# Designing a minibinder for a Phytophthora Cx9C protein

The target is a Phytophthora protein annotated as containing an IMS import disulfide relay-system CHCH-CHCH-like Cx9C domain, and the sequence may be just one domain of it. Its site is a largely helical surface, hydrophobic in part and edged with acidic residues. Every structure and binding outcome here is a computer prediction, not a measurement.

Target sequence: MDDLPSCFTTVRFIQAIWDGDAKEEDVLALETNRHLSGMYRNLRSCDSRFNAMRERGDAEDAGVDPATLPVASQLYAEFITCAGGALCEKATTAWTTCVESVQTQNKSIRDCDHVKKLMERCMSSKTEDLLKGLQPQIYRPSAAP

Starting binder, 63 residues: SKERQIKRIKFLLRLLRARVGDGEVSDEKLEELFEELVEAIKNGMSEDEAYELAIERFEELLR

A model of the two together, with the target as the first chain:
């Protein structure tokens, strides 16, 4: 049924950052978080992939002929692979390797369902970590010792 | 705002369609689903609820 991994919590996280829903101080705290900032920066390196999907949607809304636009499923595949690599490199590699073996060895795409679900669950967990990083009053140390 | 939520839902539906590939869901059925979600949002459905409903209804269209 589903061919590509889905992690819409990751999409919602990026949208919240792009739309300014998170407070600037919370974003700064995440950007300077010793344990999360690297993963956050890696995810943000996928911004051009995310924007390509948004621009395609905008072009459709403006009446542009879809046949002249990049293939929507390919834009999504590029985004989810980039985001997955940023959040969950090992799980994402396992999934892409499995998909490649389906294409070269005439295996069923269903053989990749397990690694797809592992990638999805890992991405969801890492996105939750980033969301917790945006709530500094819960775990932010006191300014006074 | 409701306008931002509606824009986000439209984007989500586009992603759901992109995930499964063109031609798996008709444009007419997707538009009907979009109109249903817009009405729900106007009637006070939360963003979380609207996302869950969109995903659930989209999966029903694939059957």
């Amino acid at each position: 049924m589903d061919d590509l991994p889905s992690c819409f919590t990751t999409v919602r996280f990026i949208q919240a950052i792009w739309d300014g829903d998170a407070k600037e101080e919370d974003v700064l705290a995440l950007e300077t978080n010793r344990h999360l900032s690297g993963m956050y920066r890696n995810l943000r390196s996928c911004d051009s992939r995310f924007n390509a999907m948004r621009e395609r949607g905008d072009a459709e809304d403006a009446g542009v002929d879809p046949a002249t636009l990049p293939v929507a499923s390919q834009l999504y595949a590029e985004f989810i692979t980039c985001a997955g690599g940023a959040l969950c490199e090992k799980a994402t590699t396992a999934w892409t390797t499995c998909v490649e073996s389906v294409q070269t060895q005439n295996k069923s795409i269903r053989d990749c369902d397990h690694v797809k679900k592992l990638m999805e669950r890992c991405m969801s967990s890492k996105t939750e970590d980033l969301l917790k990083g945006l709530q500094p009053q819960i775990y932010r140390p006191s300014a006074a010792p | 705002s409701k306008e931002r939520q509606i824009k986000r839902i439209k984007f989500l539906l586009r992603l759901l369609r992109a995930r499964v590939g063109d031609g798996e869901v008709s444009d007419e059925k997707l538009e009907e689903l979009f109109e249903e979600l817009v009405e729900a949002i106007k009637n006070g459905m939360s963003e979380d609820e609207a996302y869950e409903l969109a995903i659930e209804r989209f999966e029903e269209l694939l059957r």

Each trial edits the current lead, the best binder so far, which stays in place unless beaten.

## Trial 1

The edits are arginine 19 to histidine and leucine 62 to phenylalanine. Binder Arg19, in helix 1, touches target Leu4 and Tyr76 and salt-bridges to Asp2; binder Leu62 has no steady contact. Is binding better or worse?

Result: Neither; predicted binding is about equal. Histidine gives up the salt bridge but packs against target Ser6, Phe8 and Tyr76, and its backbone hydrogen-bonds to Asp3 and Leu4, perhaps an even trade.

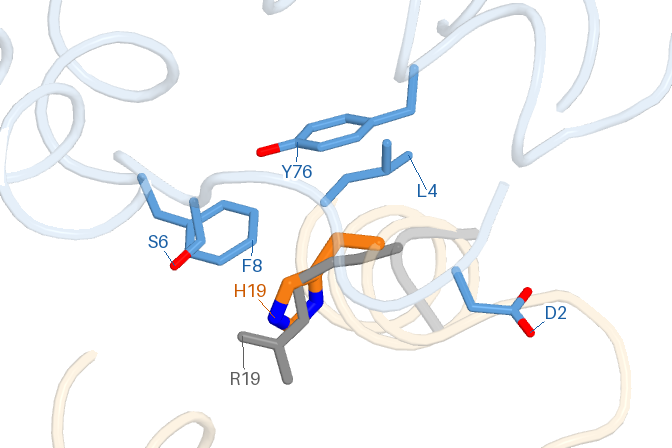
Arginine 19 to histidine near target Asp2, Phe8 and Tyr76, with the old side chain gray, the new orange and target residues blue. Dashes in these pictures mark polar contacts in a single prediction; some don't hold up in repeat predictions, and the text doesn't count them.

## Trial 2

Aspartate 22 to glutamate and glutamate 24 to lysine alter loop residues with no lasting target contact. True or false: would they boost affinity?

Result: True, predicted affinity rises, and this becomes the current lead. Binder Lys24 forms a salt bridge with target Asp2, while binder Glu22 has no steady partner. A positive charge plausibly suits the target's acidic N-terminus.

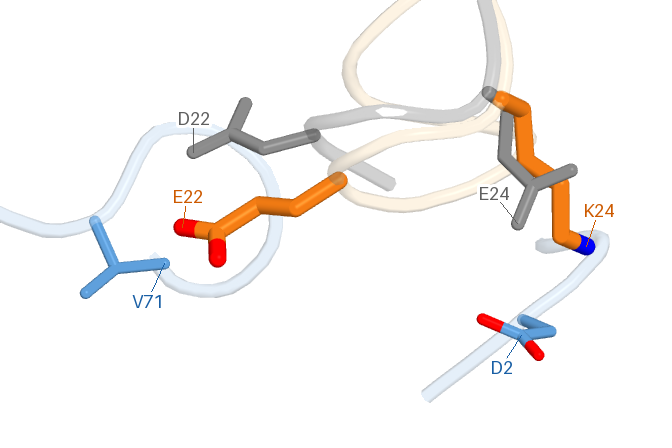
Glutamate 24 to lysine and aspartate 22 to glutamate, with target Asp2 and Val71.

## Trial 3

The loop takes glycine 21 to alanine and lysine 24 to glutamate. The glycine grazes target Met1 and Asp2, and the lysine pairs with Asp2. Is binding increased, decreased or unchanged?

Result: Decreased, in the prediction. The salt bridge disappears, and alanine only brushes target Met1. Charge reversal is a likely cause, though losing glycine's flexibility may contribute.

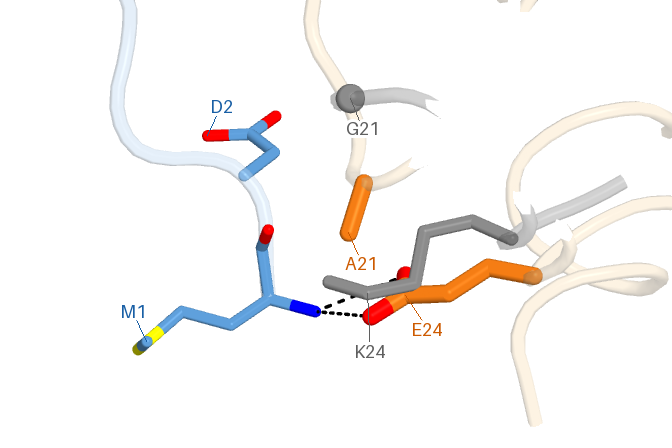
Glycine 21 to alanine and lysine 24 to glutamate, with target Met1 and Asp2.

## Trial 4

Helix 1 receives arginine 4 to lysine, leucine 12 to phenylalanine and leucine 16 to methionine. The arginine contacts target Asp19 and Asp21; both leucines rest on target Phe8. Is this variant likely to gain or lose affinity?

Result: It is predicted to gain, and becomes the current lead. The new residues keep the same partners, so contacts alone do not explain the gain. An aromatic ring and a flexible methionine may fit target Phe8 more snugly.

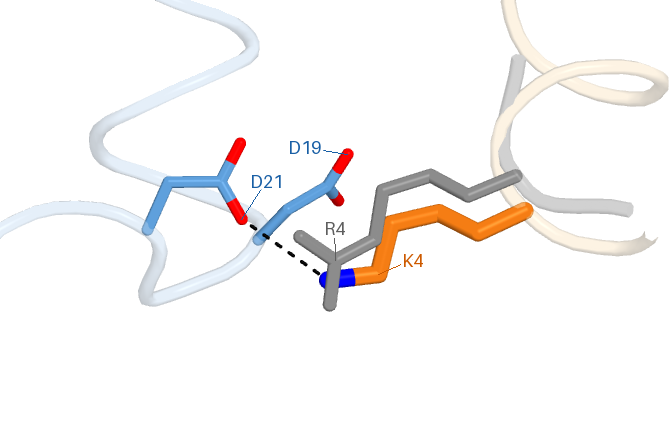
Arginine 4 to lysine, with target Asp19 and Asp21.

## Trial 5

The edits are leucine 15 to phenylalanine, glutamate 22 to lysine and aspartate 48 to serine. Binder Leu15 packs against target Val11 and Met53. Binder Glu22 now hydrogen-bonds to target Ala72 and Ser73, and binder Asp48, in helix 3, pairs with target Arg12. How does affinity change?

Result: It probably falls. Phenylalanine reaches further, to target Cys7, Phe8, Tyr76 and Phe79, but the hydrogen bonds at binder position 22 and the salt bridge at 48 vanish. Extra packing may not repay those losses.

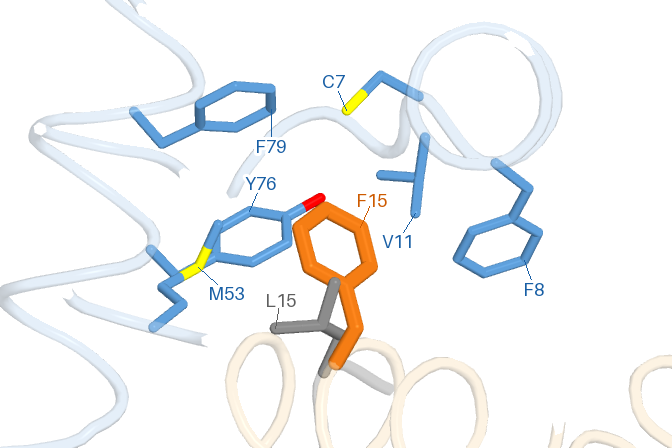
Leucine 15 to phenylalanine among target Phe8, Val11, Met53, Tyr76 and Phe79.

## Trial 6

Leucine 15 to tyrosine and glutamate 22 to arginine replace those same contacts, alongside valine 20 to lysine, which brushes target Asp2 and Asp3 beforehand. Is binding better or worse?

Result: Far worse, by prediction. Tyrosine hydrogen-bonds to the backbone of target Met53, and lysine pairs with Asp3. Arginine, however, loses the glutamate's hydrogen bonds and approaches target Arg56. Repulsion there, or crowding by tyrosine, could be responsible.

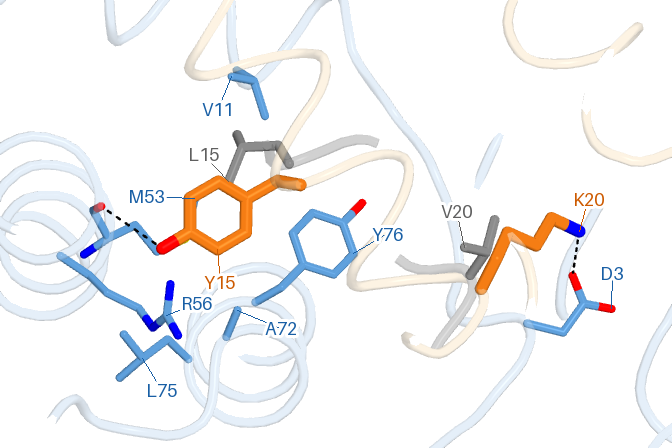
Leucine 15 to tyrosine and valine 20 to lysine, with target Asp3, Met53 and Tyr76.

## Trial 7

This trial combines arginine 8 to lysine, leucine 15 to valine and arginine 19 to histidine. Binder Arg8 salt-bridges to target Asp19 and Asp21, binder Leu15 touches target Val11 and Met53, and binder Arg19 lies along target Leu4 to Phe8. True or false: does affinity rise?

Result: False; predicted affinity stays about level. Lysine keeps the bridge to target Asp21, valine trades Met53 for Tyr76, and histidine retains much of arginine's packing. These may be near-equivalent swaps, or their effects may cancel.

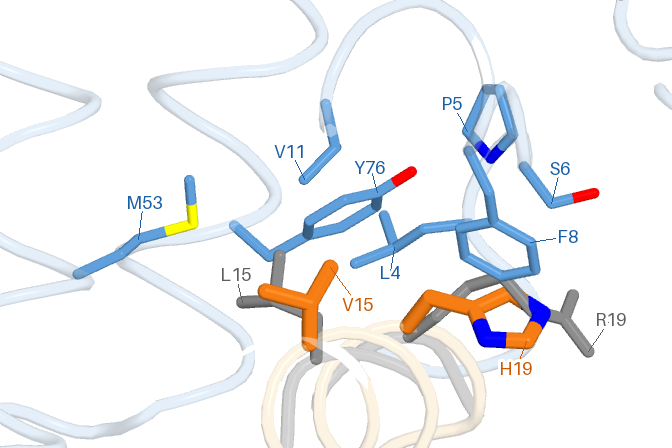
Arginine 19 to histidine and leucine 15 to valine, with target Phe8, Val11 and Tyr76.

## Trial 8

Arginine 8 to lysine, beside target Gln15, Asp19 and Asp21, now accompanies serine 46 to aspartate, in a loop clear of the target. Is binding increased, decreased or unchanged?

Result: Essentially unchanged in the model. Lysine loses the bridge to target Asp19, which appears dispensable, and the new aspartate finds no partner.

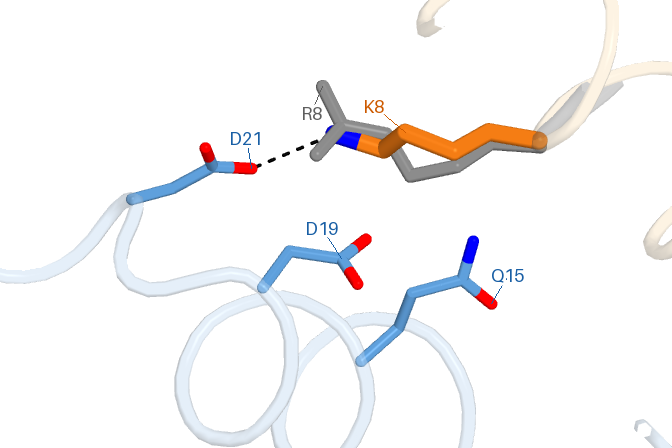
Arginine 8 to lysine, with target Gln15, Asp19 and Asp21.

## Trial 9

The edits are lysine 7 to methionine, arginine 19 to leucine and lysine 24 to arginine. Binder Lys7 pairs with target Asp58, binder Arg19 hydrogen-bonds to the backbone of target Leu4, and binder Lys24 currently lacks a steady partner. Is affinity gained or lost?

Result: A large loss is predicted. Methionine cannot form the salt bridge, and the new arginine only grazes target Asp2. Leucine still touches target Leu4, Phe8 and Tyr76 but makes no hydrogen bonds, suggesting that packing alone is insufficient there.

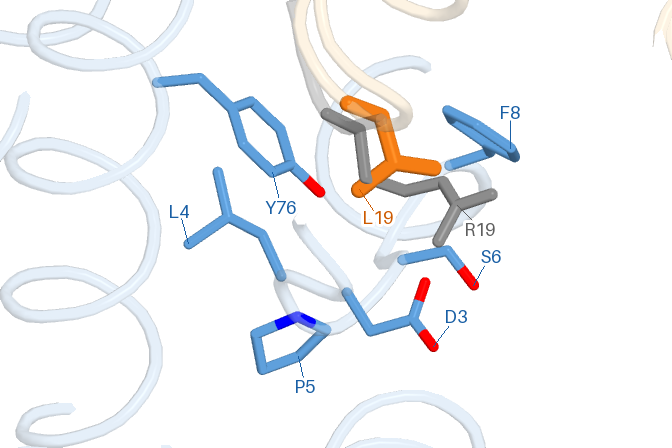
Arginine 19 to leucine, with target Leu4, Phe8 and Tyr76.

## Trial 10

Next come methionine 16 to asparagine, glycine 21 to phenylalanine and aspartate 48 to lysine. The methionine rests on target Phe8, the glycine has no steady contact, and the aspartate pairs with target Arg12. How does affinity change?

Result: It probably drops sharply. Asparagine sets a polar group against target Phe8, phenylalanine finds no partner and may strain the loop, and lysine loses the salt bridge. Any of these could contribute.

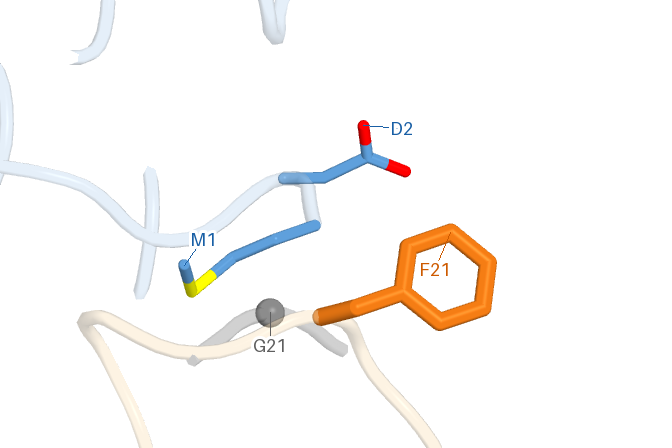
Glycine 21 to phenylalanine, with target Met1 and Asp2.

## Trial 11

Arginine 8 to lysine and leucine 15 to valine join alanine 50 to valine in helix 3. The arginine pairs with target Asp19 and Asp21, the leucine touches Val11 and Met53, and the alanine has no steady contact. Is binding better or worse?

Result: Predicted binding is better, making this the current lead. Binder Val15 packs against target Phe8, Val11 and Tyr76, and lysine holds Asp21. Trial 7 shares these two edits without gaining, so binder Val50 may help indirectly, or keeping binder Arg19 may matter.

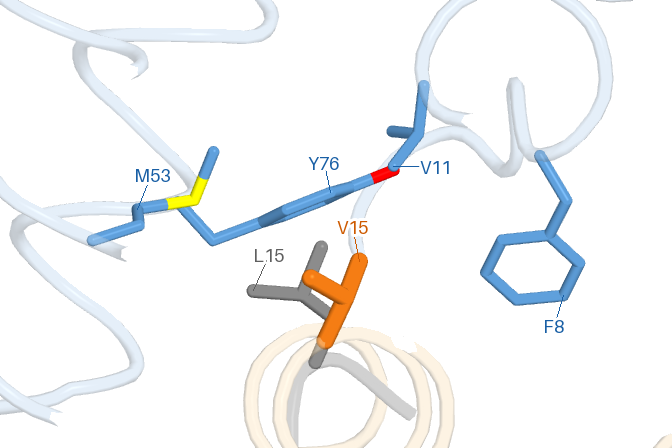
Leucine 15 to valine, with target Phe8, Val11, Met53 and Tyr76.

## Trial 12

The edits are phenylalanine 11 to leucine, phenylalanine 12 to arginine and tyrosine 51 to methionine. Binder Phe11 contacts target Gln15, Phe50, Met53 and Arg54; binder Phe12 covers target Phe8 and Arg12; binder Tyr51 also touches target Arg12. True or false: does affinity rise?

Result: False; predicted affinity falls steeply. Leucine loses target Gln15 and Met53, while arginine leaves Phe8 and meets the like charge of target Arg12. Methionine still packs against that residue. Thinner packing and repulsion are plausible causes.

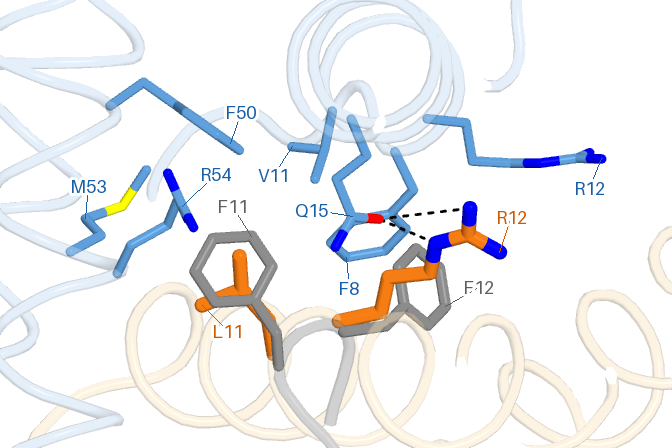
Phenylalanine 11 to leucine and phenylalanine 12 to arginine, with target Phe8, Arg12, Phe50 and Met53.

## Trial 13

This trial makes arginine 19 to isoleucine, glycine 21 to valine and tyrosine 51 to glutamate. The arginine now also salt-bridges to target Asp3, the glycine skims the target's N-terminus, and the tyrosine leans on target Arg12. Is binding increased, decreased or unchanged?

Result: Greatly decreased, in the prediction. Glutamate pairs with target Arg12 and valine touches Asp2, but isoleucine loses Asp3 and Pro5. A weaker hold on the target's N-terminal loop may outweigh the new contacts.

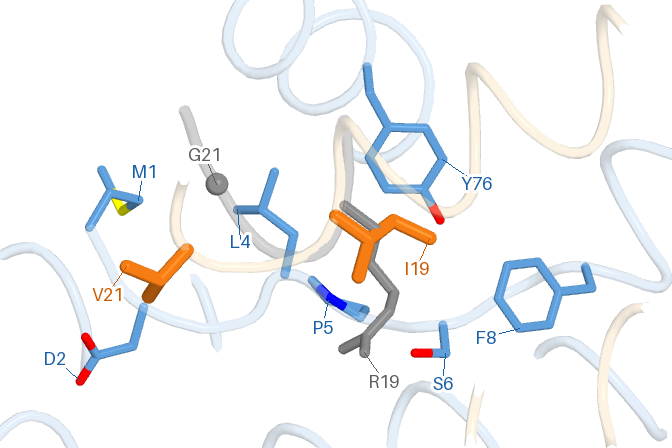
Arginine 19 to isoleucine and glycine 21 to valine, with target Asp2, Leu4, Pro5 and Tyr76.

## Trial 14

The edits are lysine 8 to glutamate and valine 20 to alanine. The lysine pairs with target Asp21, and the valine's backbone hydrogen-bonds to target Asp3. Is affinity gained or lost?

Result: Likely neither; predicted affinity holds. Alanine keeps the backbone bond. Glutamate sits near the like charges of target Asp19 and Asp21 without evident cost, perhaps because water screens this edge.

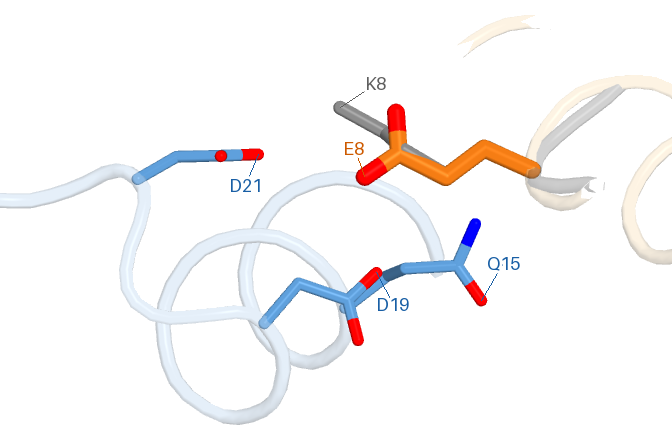
Lysine 8 to glutamate, with target Gln15, Asp19 and Asp21.

## Trial 15

The edits are arginine 14 to leucine, glutamate 22 to histidine and aspartate 48 to glutamate. Binder Arg14 salt-bridges to target Glu60 and Asp61, binder Glu22 bonds to target Ala72 and Ser73, and binder Asp48 pairs with target Arg12. How does affinity change?

Result: It probably falls. The new glutamate preserves its salt bridge, but leucine and histidine scarcely reach the target. Their lost polar contacts are the likelier cause.

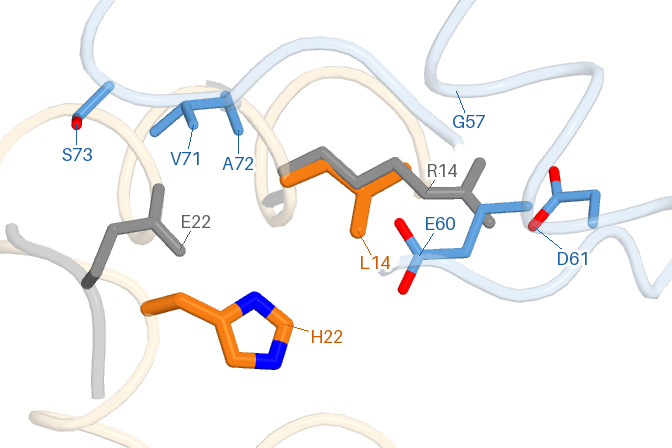
Arginine 14 to leucine and glutamate 22 to histidine, with target Glu60, Asp61, Ala72 and Ser73.

## Trial 16

Arginine 19 to alanine and valine 20 to tyrosine replace neighbors that both hydrogen-bond to the backbone of the target's N-terminal loop. Is binding better or worse?

Result: Worse, according to the model. Both new residues touch target Phe8, and alanine also reaches Tyr76, but the bonds to Asp3 and Leu4 disappear. Releasing that loop probably costs more than tyrosine adds.

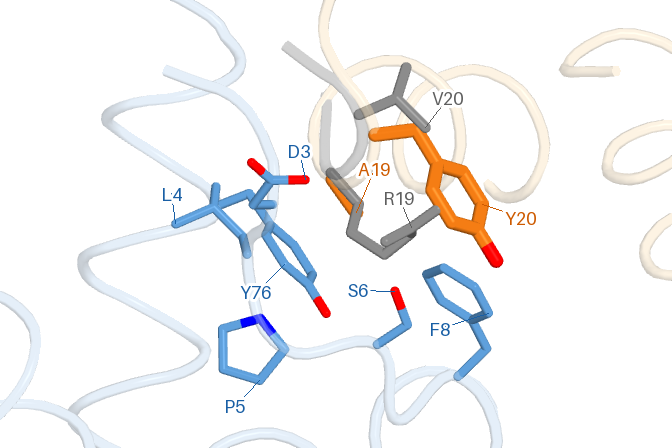
Arginine 19 to alanine and valine 20 to tyrosine, with target Asp3, Leu4, Phe8 and Tyr76.

## Trial 17

The edits are lysine 8 to tyrosine, arginine 17 to histidine and arginine 19 to isoleucine. Binder Lys8 pairs with target Asp21, binder Arg17 has no steady partner, and binder Arg19 grips the target's N-terminal loop. True or false: does affinity rise?

Result: False; predicted binding is far worse. The model cannot place this binder reliably, so no contacts explain the loss. Isoleucine 19, shared with trial 13, is a suspect.

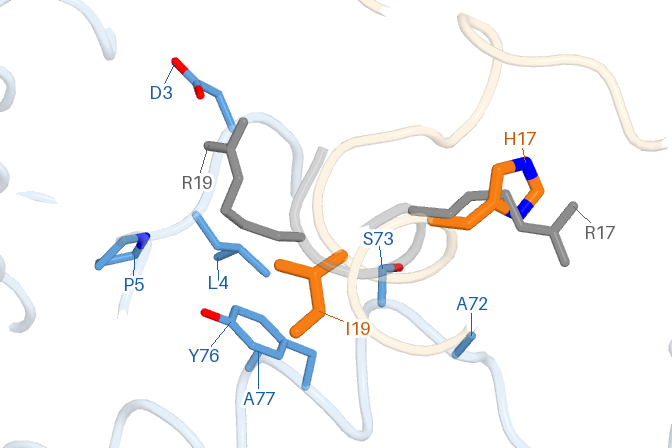
Arginine 19 to isoleucine and arginine 17 to histidine, laid onto the earlier design's pose near target Asp3, Leu4 and Tyr76.

## Trial 18

The edits are arginine 14 to tyrosine, alanine 18 to serine and tyrosine 51 to tryptophan. The arginine pairs with target Glu60 and Asp61, the alanine touches Ala72, and the tyrosine touches Arg12. Is binding increased, decreased or unchanged?

Result: Decreased, by prediction. The new tyrosine hydrogen-bonds to target Asp61, serine keeps Ala72, and tryptophan adds Phe8. The missing salt bridges may explain the decline, though binder Arg19 also loses polar contacts with target Asp3 and Leu4.

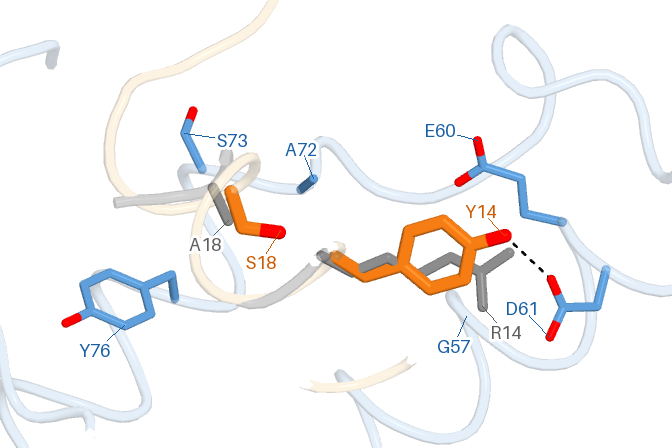
Arginine 14 to tyrosine and alanine 18 to serine, with target Glu60, Asp61 and Ala72.

## What this target wants

The best design is that of trial 11, carrying the edits of trials 2 and 4 as well. It is predicted to bind far better than the start, with a confidently modelled interface.

Final binder: SKEKQIKKIKFFLRVMRARVGEGKVSDEKLEELFEELVEAIKNGMSEDEVYELAIERFEELLR

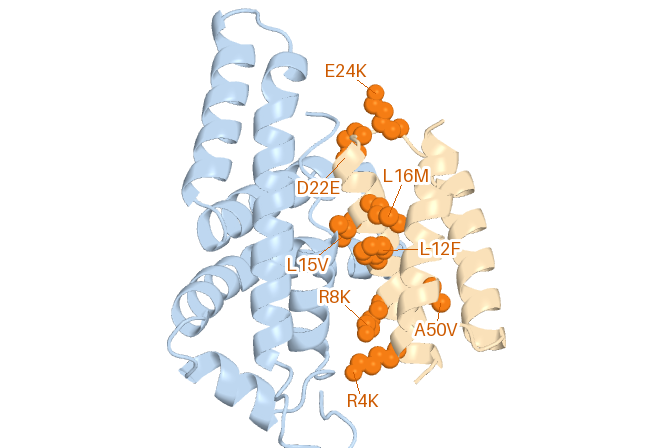
The final complex, target pale blue and binder pale orange, with side chains that differ from the start as orange spheres.

The predictions favor a hydrophobic face on binder helix 1: Phe11 against target Phe50 and Met53, Phe12 and Met16 around target Phe8, and a modest aliphatic residue at 15 beside target Val11.

Around that face, they favor binder Arg14 facing target Glu60 and Asp61, and binder Arg19 along the target's N-terminal loop, where histidine is also tolerated. Binder Glu22 supplies hydrogen bonds to target Ala72 and Ser73, binder Lys24 complements target Asp2, and binder Asp48 and Tyr51 meet target Arg12. Charge at binder position 8 seems to matter little.

The predictions disfavor aliphatic residues at binder position 19, aromatic rings at 15, replacing Gly21, and positive charges at 12, 22 or 48. Because every trial combines edits, each of these preferences remains an inference.